Engineer: How does a nanobody grip a helical surface where greasy side chains lie among lysines and glutamates? The target is a DUF6673 domain-containing protein from Thomasclavelia ramosa.

Target sequence: MSLEELKKLYDIDFEDIDFLERYYNAYTKFNNRIKSIKKDGNVIEKLKKTCEYYRKFFDEIFGNGASNKLFGNKNNIRLLEETLMTLIQENERTNERMASRRMKVQPKNRAQRRNQK

Starting nanobody: QVQLVESGGGLVQPGGSLRLSCAASGFTLRNYAMSWVRQAPGEGFEWVSSILVFGVVLDGDSAKGRFTTSRDDAKNTLYLQMSNLQPEDTGVYYCATGNLINLKRKPDSWGQGTQVTVSS

Analyst: It has to cover the hydrocarbon without stranding charges away from water. All structures and binding changes here are computed predictions, not observations. Numbering runs sequentially along each chain, without an antibody scheme.

Engineer: Start with F54L+D59F in the binder's CDR2. Phe54 rests against the target's Phe30, Tyr54, Leu84, Met85 and Ile88, while Asp59 grazes its Val43.

Analyst: The variant scores far below the start, with no reliable pose. Leucine may underfill that hydrophobic pocket, though either substitution could be responsible.

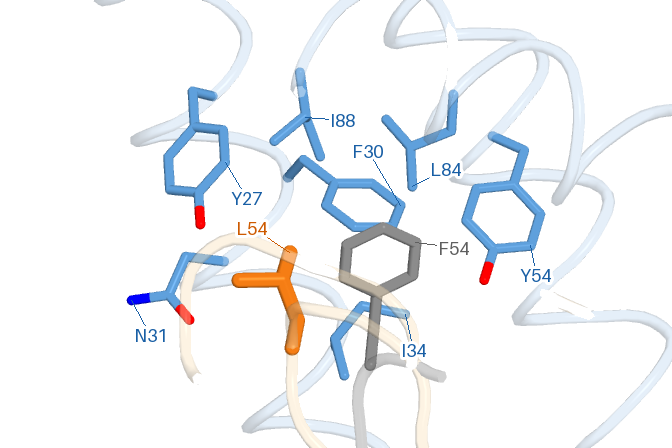
F54L near target Phe30, Tyr54 and Leu84, with the old side chain gray, the new one orange and target residues blue. Throughout, dashed lines are the polar contacts of just the one model drawn; the text goes by what most predictions agree on, which may be fewer bonds.

Engineer: And N31E+F54L+L58E? Besides Phe54, this changes CDR1's Asn31, against target Met85, and CDR2's Leu58, against target Lys46 and Leu47.

Analyst: It ranks far worse, and its placement is uncertain. Losing the ring and putting charge beside target Leu47 could both cost hydrophobic packing.

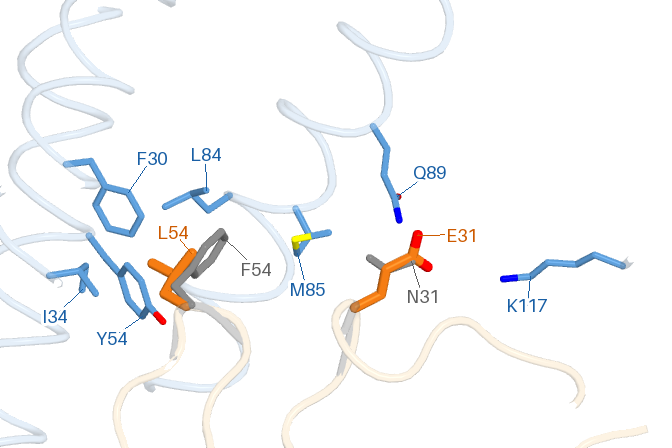
F54L and N31E, overlaid on the earlier pose, near target Phe30, Tyr54 and Met85.

Engineer: What about N31T+F54N, at the same Met85 contact and pocket on the target?

Analyst: The modelled interface deteriorates sharply, leaving no dependable pose. A small polar amide probably suits those greasy walls poorly.

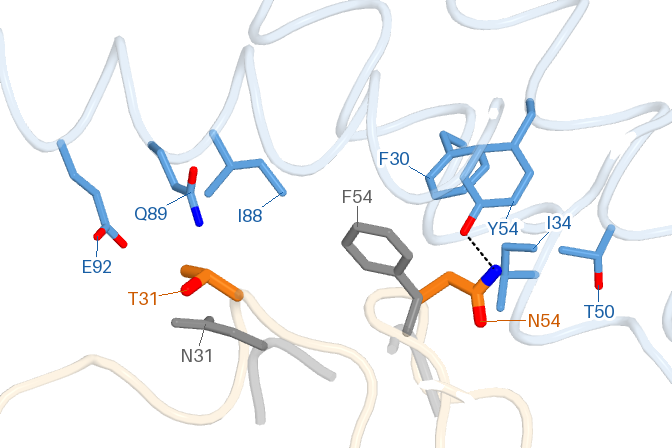
F54N and N31T near target Phe30, Tyr54 and Gln89.

Engineer: Next is L52Y+V53R in CDR2. Leu52 brushes target Leu47, Thr50, Ile77 and Glu81. Val53 contacts target Glu81 and Met85, hydrogen-bonding to Glu81 through its backbone.

Analyst: This ranks far worse, without a settled pose. Two bulkier side chains may crowd the loop.

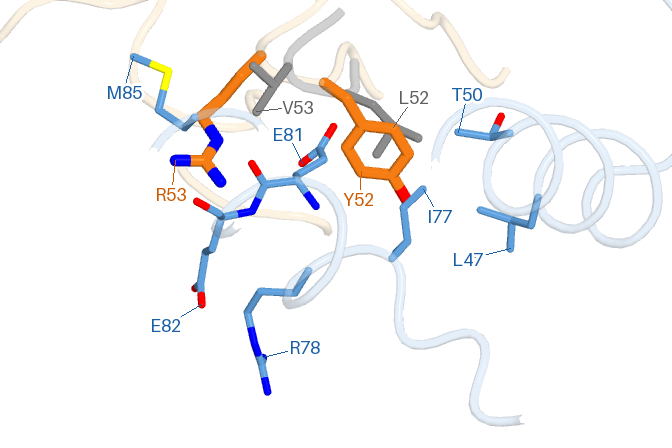
V53R and L52Y near target Ile77, Glu81 and Met85.

Engineer: Does L52V+V53L, at those same contacts, behave differently?

Analyst: It also scores far below the start and has no trustworthy pose. Both residues stay hydrophobic, so shape may matter here.

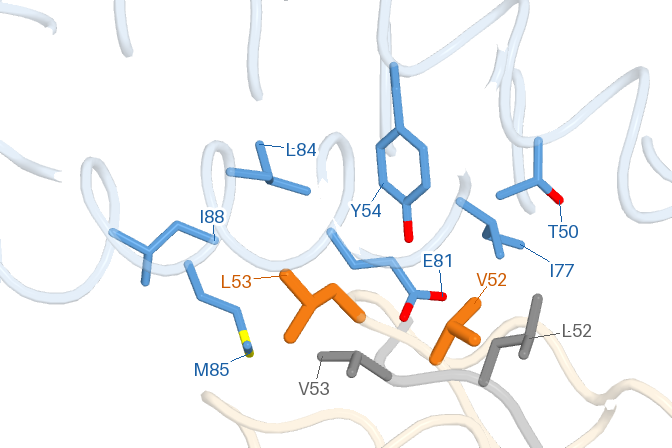
V53L and L52V near target Thr50, Glu81 and Met85.

Engineer: Consider V57T+I101V. Val57 in CDR2 makes a backbone hydrogen bond to target Lys46, and Ile101 in CDR3 leans on target Leu47.

Analyst: The modelled interface improves, making this the best design so far. Thr57 keeps the bond, and Val101 sits against target Val43. Threonine's hydroxyl may suit the polar surroundings, but neither substitution is isolated.

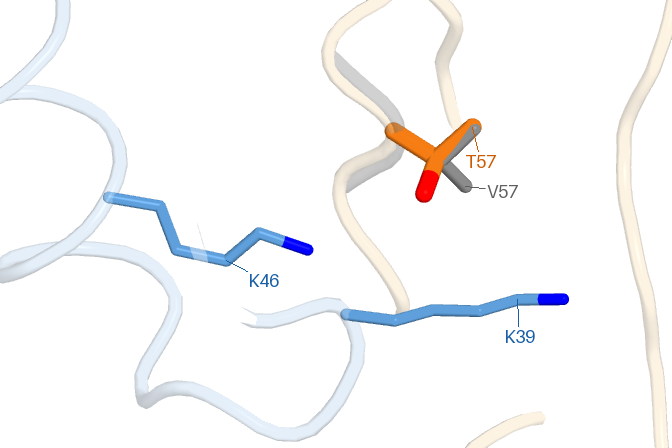
V57T near target Lys39 and Lys46.

Engineer: On that background, L29I+N99K? CDR1's Leu29 has no steady target contact, and CDR3's Asn99 skims target Ile77.

Analyst: It ranks better, and both carry forward. Ile29 still makes no lasting contact, but Lys99 lies against target Leu47 and Ile77, plausibly using its hydrocarbon stem. Binder Arg30 now reaches Met85, Asn31 hydrogen-bonds to Gln89, and Val56 meets Ile37, suggesting the loops settle differently.

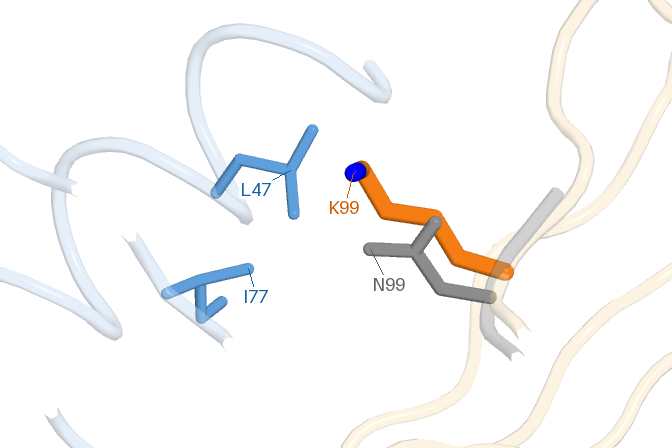
N99K near target Leu47 and Ile77.

Engineer: Then N31E+V101L, where Asn31 bonds to target Gln89 and Val101 touches target Val43?

Analyst: The ranking is essentially unchanged, so neither is kept. Glu31 preserves the hydrogen bond, apparently an even trade, while Leu101 only brushes target Val43 and Leu47.

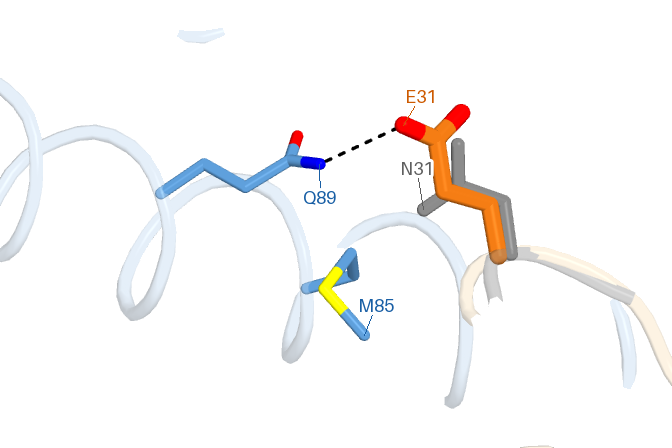
N31E near target Met85 and Gln89.

Engineer: Take K99L+V101L+R105E, all in CDR3. Lys99 contacts target Leu47 and Ile77, Val101 contacts target Val43, and Arg105 has no steady partner.

Analyst: The modelled interaction gets stronger, and this becomes the best design so far. Leu99 only grazes Leu47 and Ile77, Leu101 rests on Val43, and Glu105 has no stable contact. Binder Leu52 gains packing with Thr50. Shedding positive charge near a lysine-bearing surface might help, but the contacts don't settle the cause.

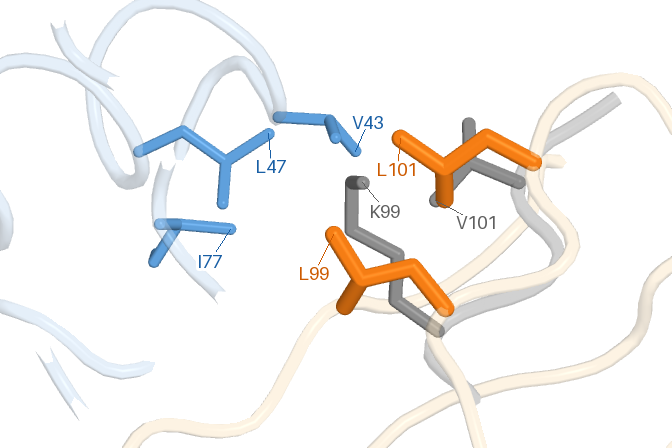
K99L and V101L near target Val43, Leu47 and Ile77.

Engineer: What does V53Y+F54I+V56A do? Val53 bonds to target Glu81, Phe54 fills the pocket, and Val56 covers target Ile34 and Ile37.

Analyst: It scores far below the best design so far, with no credible pose. Shrinking positions 54 and 56 probably leaves gaps, and tyrosine may crowd position 53.

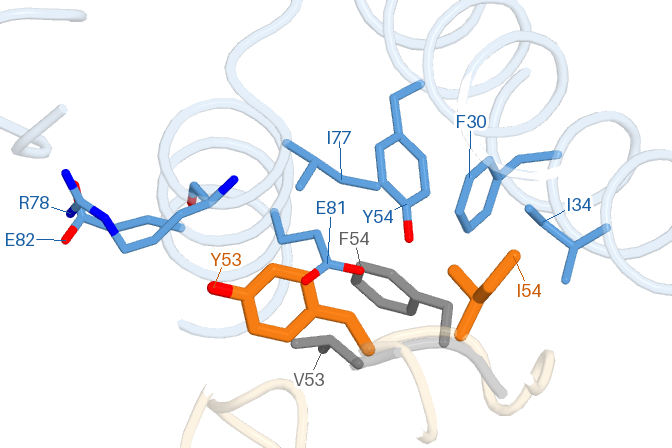
F54I and V53Y, overlaid on the earlier pose, near target Phe30, Tyr54 and Glu81.

Engineer: And R30G+N31M+L101Q? Arg30 lies on target Met85 and forms a salt bridge with Glu92, Asn31 bonds to target Gln89, and Leu101 touches target Val43.

Analyst: The modelled interaction gets weaker. Gly30 loses its contacts, and Gln101 merely skims Val43 and Leu47. Binder Met31 and Val53 pack against Met85, which apparently cannot offset the losses, including the salt bridge and hydrogen bond.

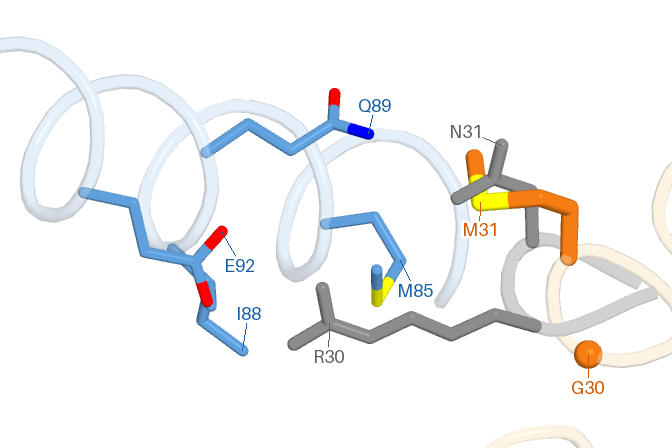
N31M and R30G near target Met85, Gln89 and Glu92.

Engineer: How about L52V+L58F? Leu52 now sits against target Thr50 and Ile77, and Leu58 against target Val43, Lys46 and Leu47.

Analyst: It ranks far worse, and the pose is unresolved. Valine may reach too little, or the ring may be too bulky.

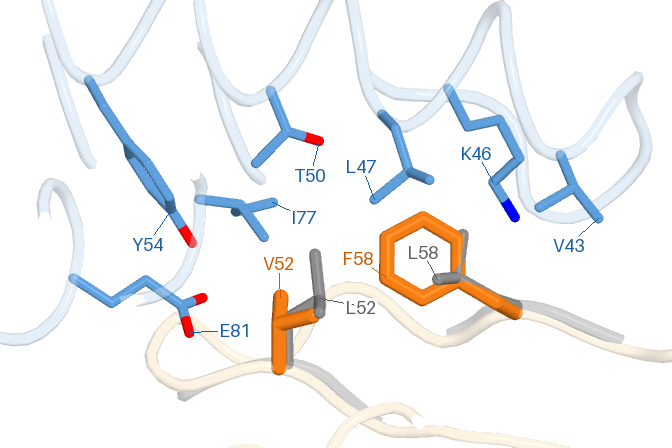
L58F and L52V, overlaid on the earlier pose, near target Val43, Leu47 and Thr50.

Engineer: Next, N31K+L52R+V56I changes the binder residues facing target Gln89, Thr50 with Ile77, and Ile34 with Ile37, respectively.

Analyst: The modelled interface deteriorates greatly. Arg52 packs against Ile77 and Glu81, forming a salt bridge with the latter, and binder Phe54 also meets Glu81. However, Val53 loses its backbone bond there, and Lys31 only grazes Met85 and Gln89. Ile56 keeps valine's contacts. The new ion pair seems poor compensation for the lost hydrogen bonds.

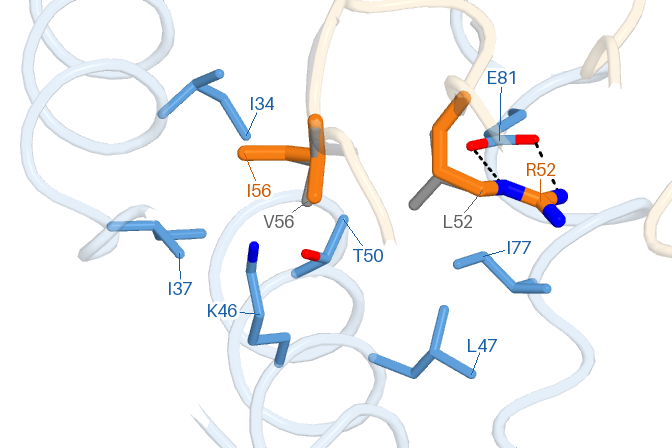
L52R and V56I near target Ile34, Ile37, Ile77 and Glu81.

Engineer: What of R30I+T57S+L101N? Arg30 engages target Met85 and Glu92, Thr57 bonds to target Lys46, and Leu101 meets target Val43.

Analyst: This scores far below the best design so far. Ser57 retains the backbone bond, but Ile30 and Asn101 lack steady contacts. Binder Leu58 also leaves Val43, although Val53 gains Met85. Losing both the salt bridge and the Val43 packing is a likely explanation.

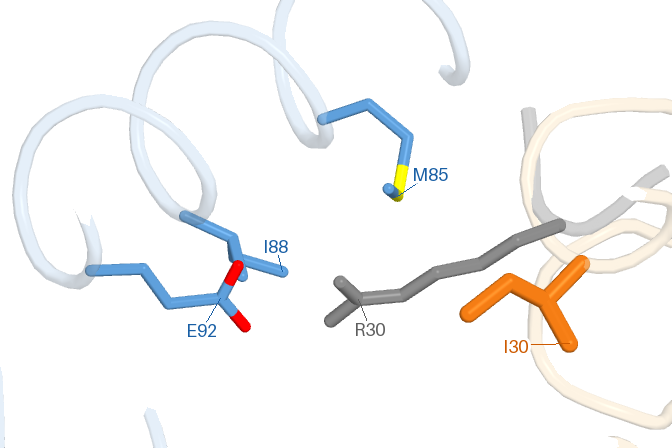
R30I near target Met85, Ile88 and Glu92.

Engineer: And N31L+L52V, replacing the partners of target Gln89 and of Thr50 and Ile77?

Analyst: The modelled interaction gets much weaker. Leu31 trades the hydrogen bond for packing on Met85, and binder Phe54 picks up Glu81. Val52 only brushes its target neighbours, suggesting it is too short.

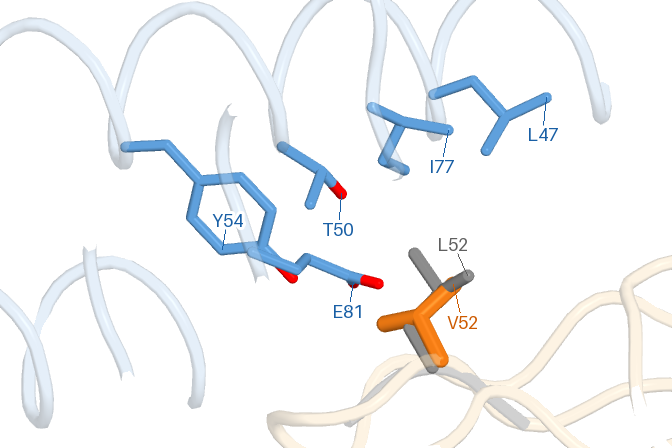
L52V near target Leu47, Thr50 and Ile77.

Engineer: Does N31Q+L52H, at those same contacts, fare differently?

Analyst: It ranks far worse, with no convincing placement. Glutamine can still hydrogen-bond, so histidine's rigid polar ring is the likelier culprit, though that is an inference.

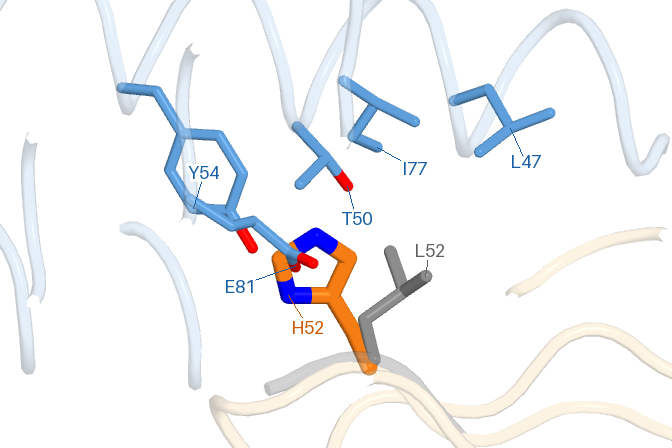
L52H, overlaid on the earlier pose, near target Thr50, Ile77 and Glu81.

Engineer: What about L52A+V53K? Leu52 touches target Thr50 and Ile77, and Val53 packs against and bonds to target Glu81.

Analyst: The modelled interface deteriorates severely, and no firm pose emerges. Alanine probably leaves a cavity that a lysine near Glu81 cannot make up for.

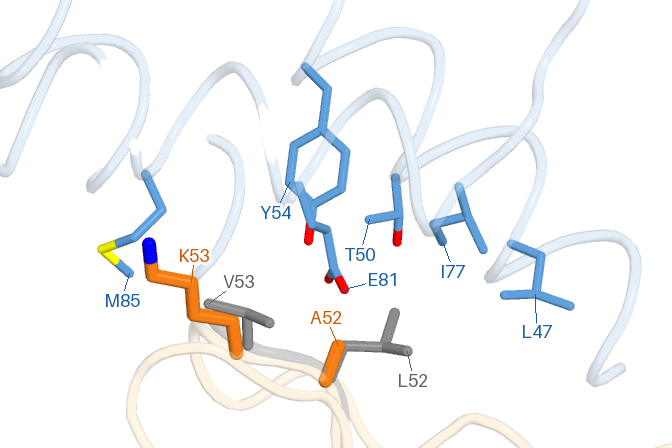
V53K and L52A, overlaid on the earlier pose, near target Thr50, Ile77 and Glu81.

Engineer: Which design is best overall?

Analyst: The one from step nine, carrying L29I+V57T+N99L+I101L+R105E. It ranks far better than the start, with a confidently predicted interface.

Final sequence: QVQLVESGGGLVQPGGSLRLSCAASGFTIRNYAMSWVRQAPGEGFEWVSSILVFGVTLDGDSAKGRFTTSRDDAKNTLYLQMSNLQPEDTGVYYCATGLLLNLKEKPDSWGQGTQVTVSS

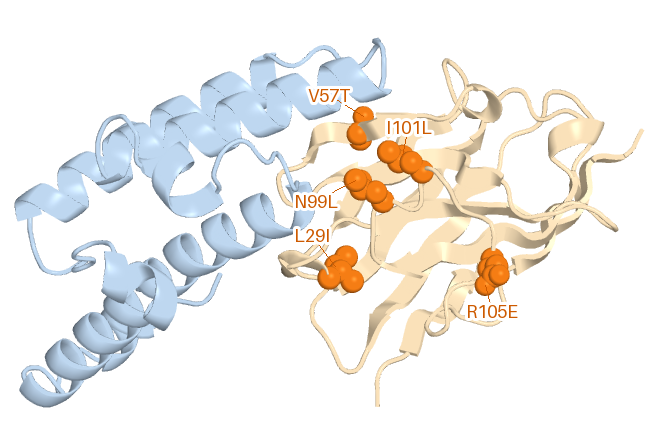
The whole final complex, with the target pale blue, the binder pale orange and side chains that differ from the start as orange spheres.

Engineer: So what does this target want from a binder?

Analyst: The predictions favor a closely fitted hydrophobic CDR2: aromatic Phe54 in the pocket, Leu52 against target Thr50 and Ile77, and compact Val53 beside target Glu81. Binder Val56 covers Ile34 and Ile37, while Leu58, Leu101 and framework Trp47 gather around Val43.

They also favor polar anchors: backbone bonds from binder positions 53 and 57 to Glu81 and Lys46, Arg30 paired with Glu92, and a hydrogen-bonding side chain at 31 for Gln89.

They disfavor replacing binder residues 52 to 54, even for a new salt bridge, as well as removing Arg30 or putting an amide at 101. Every step combines substitutions, so these single-position preferences remain inferences.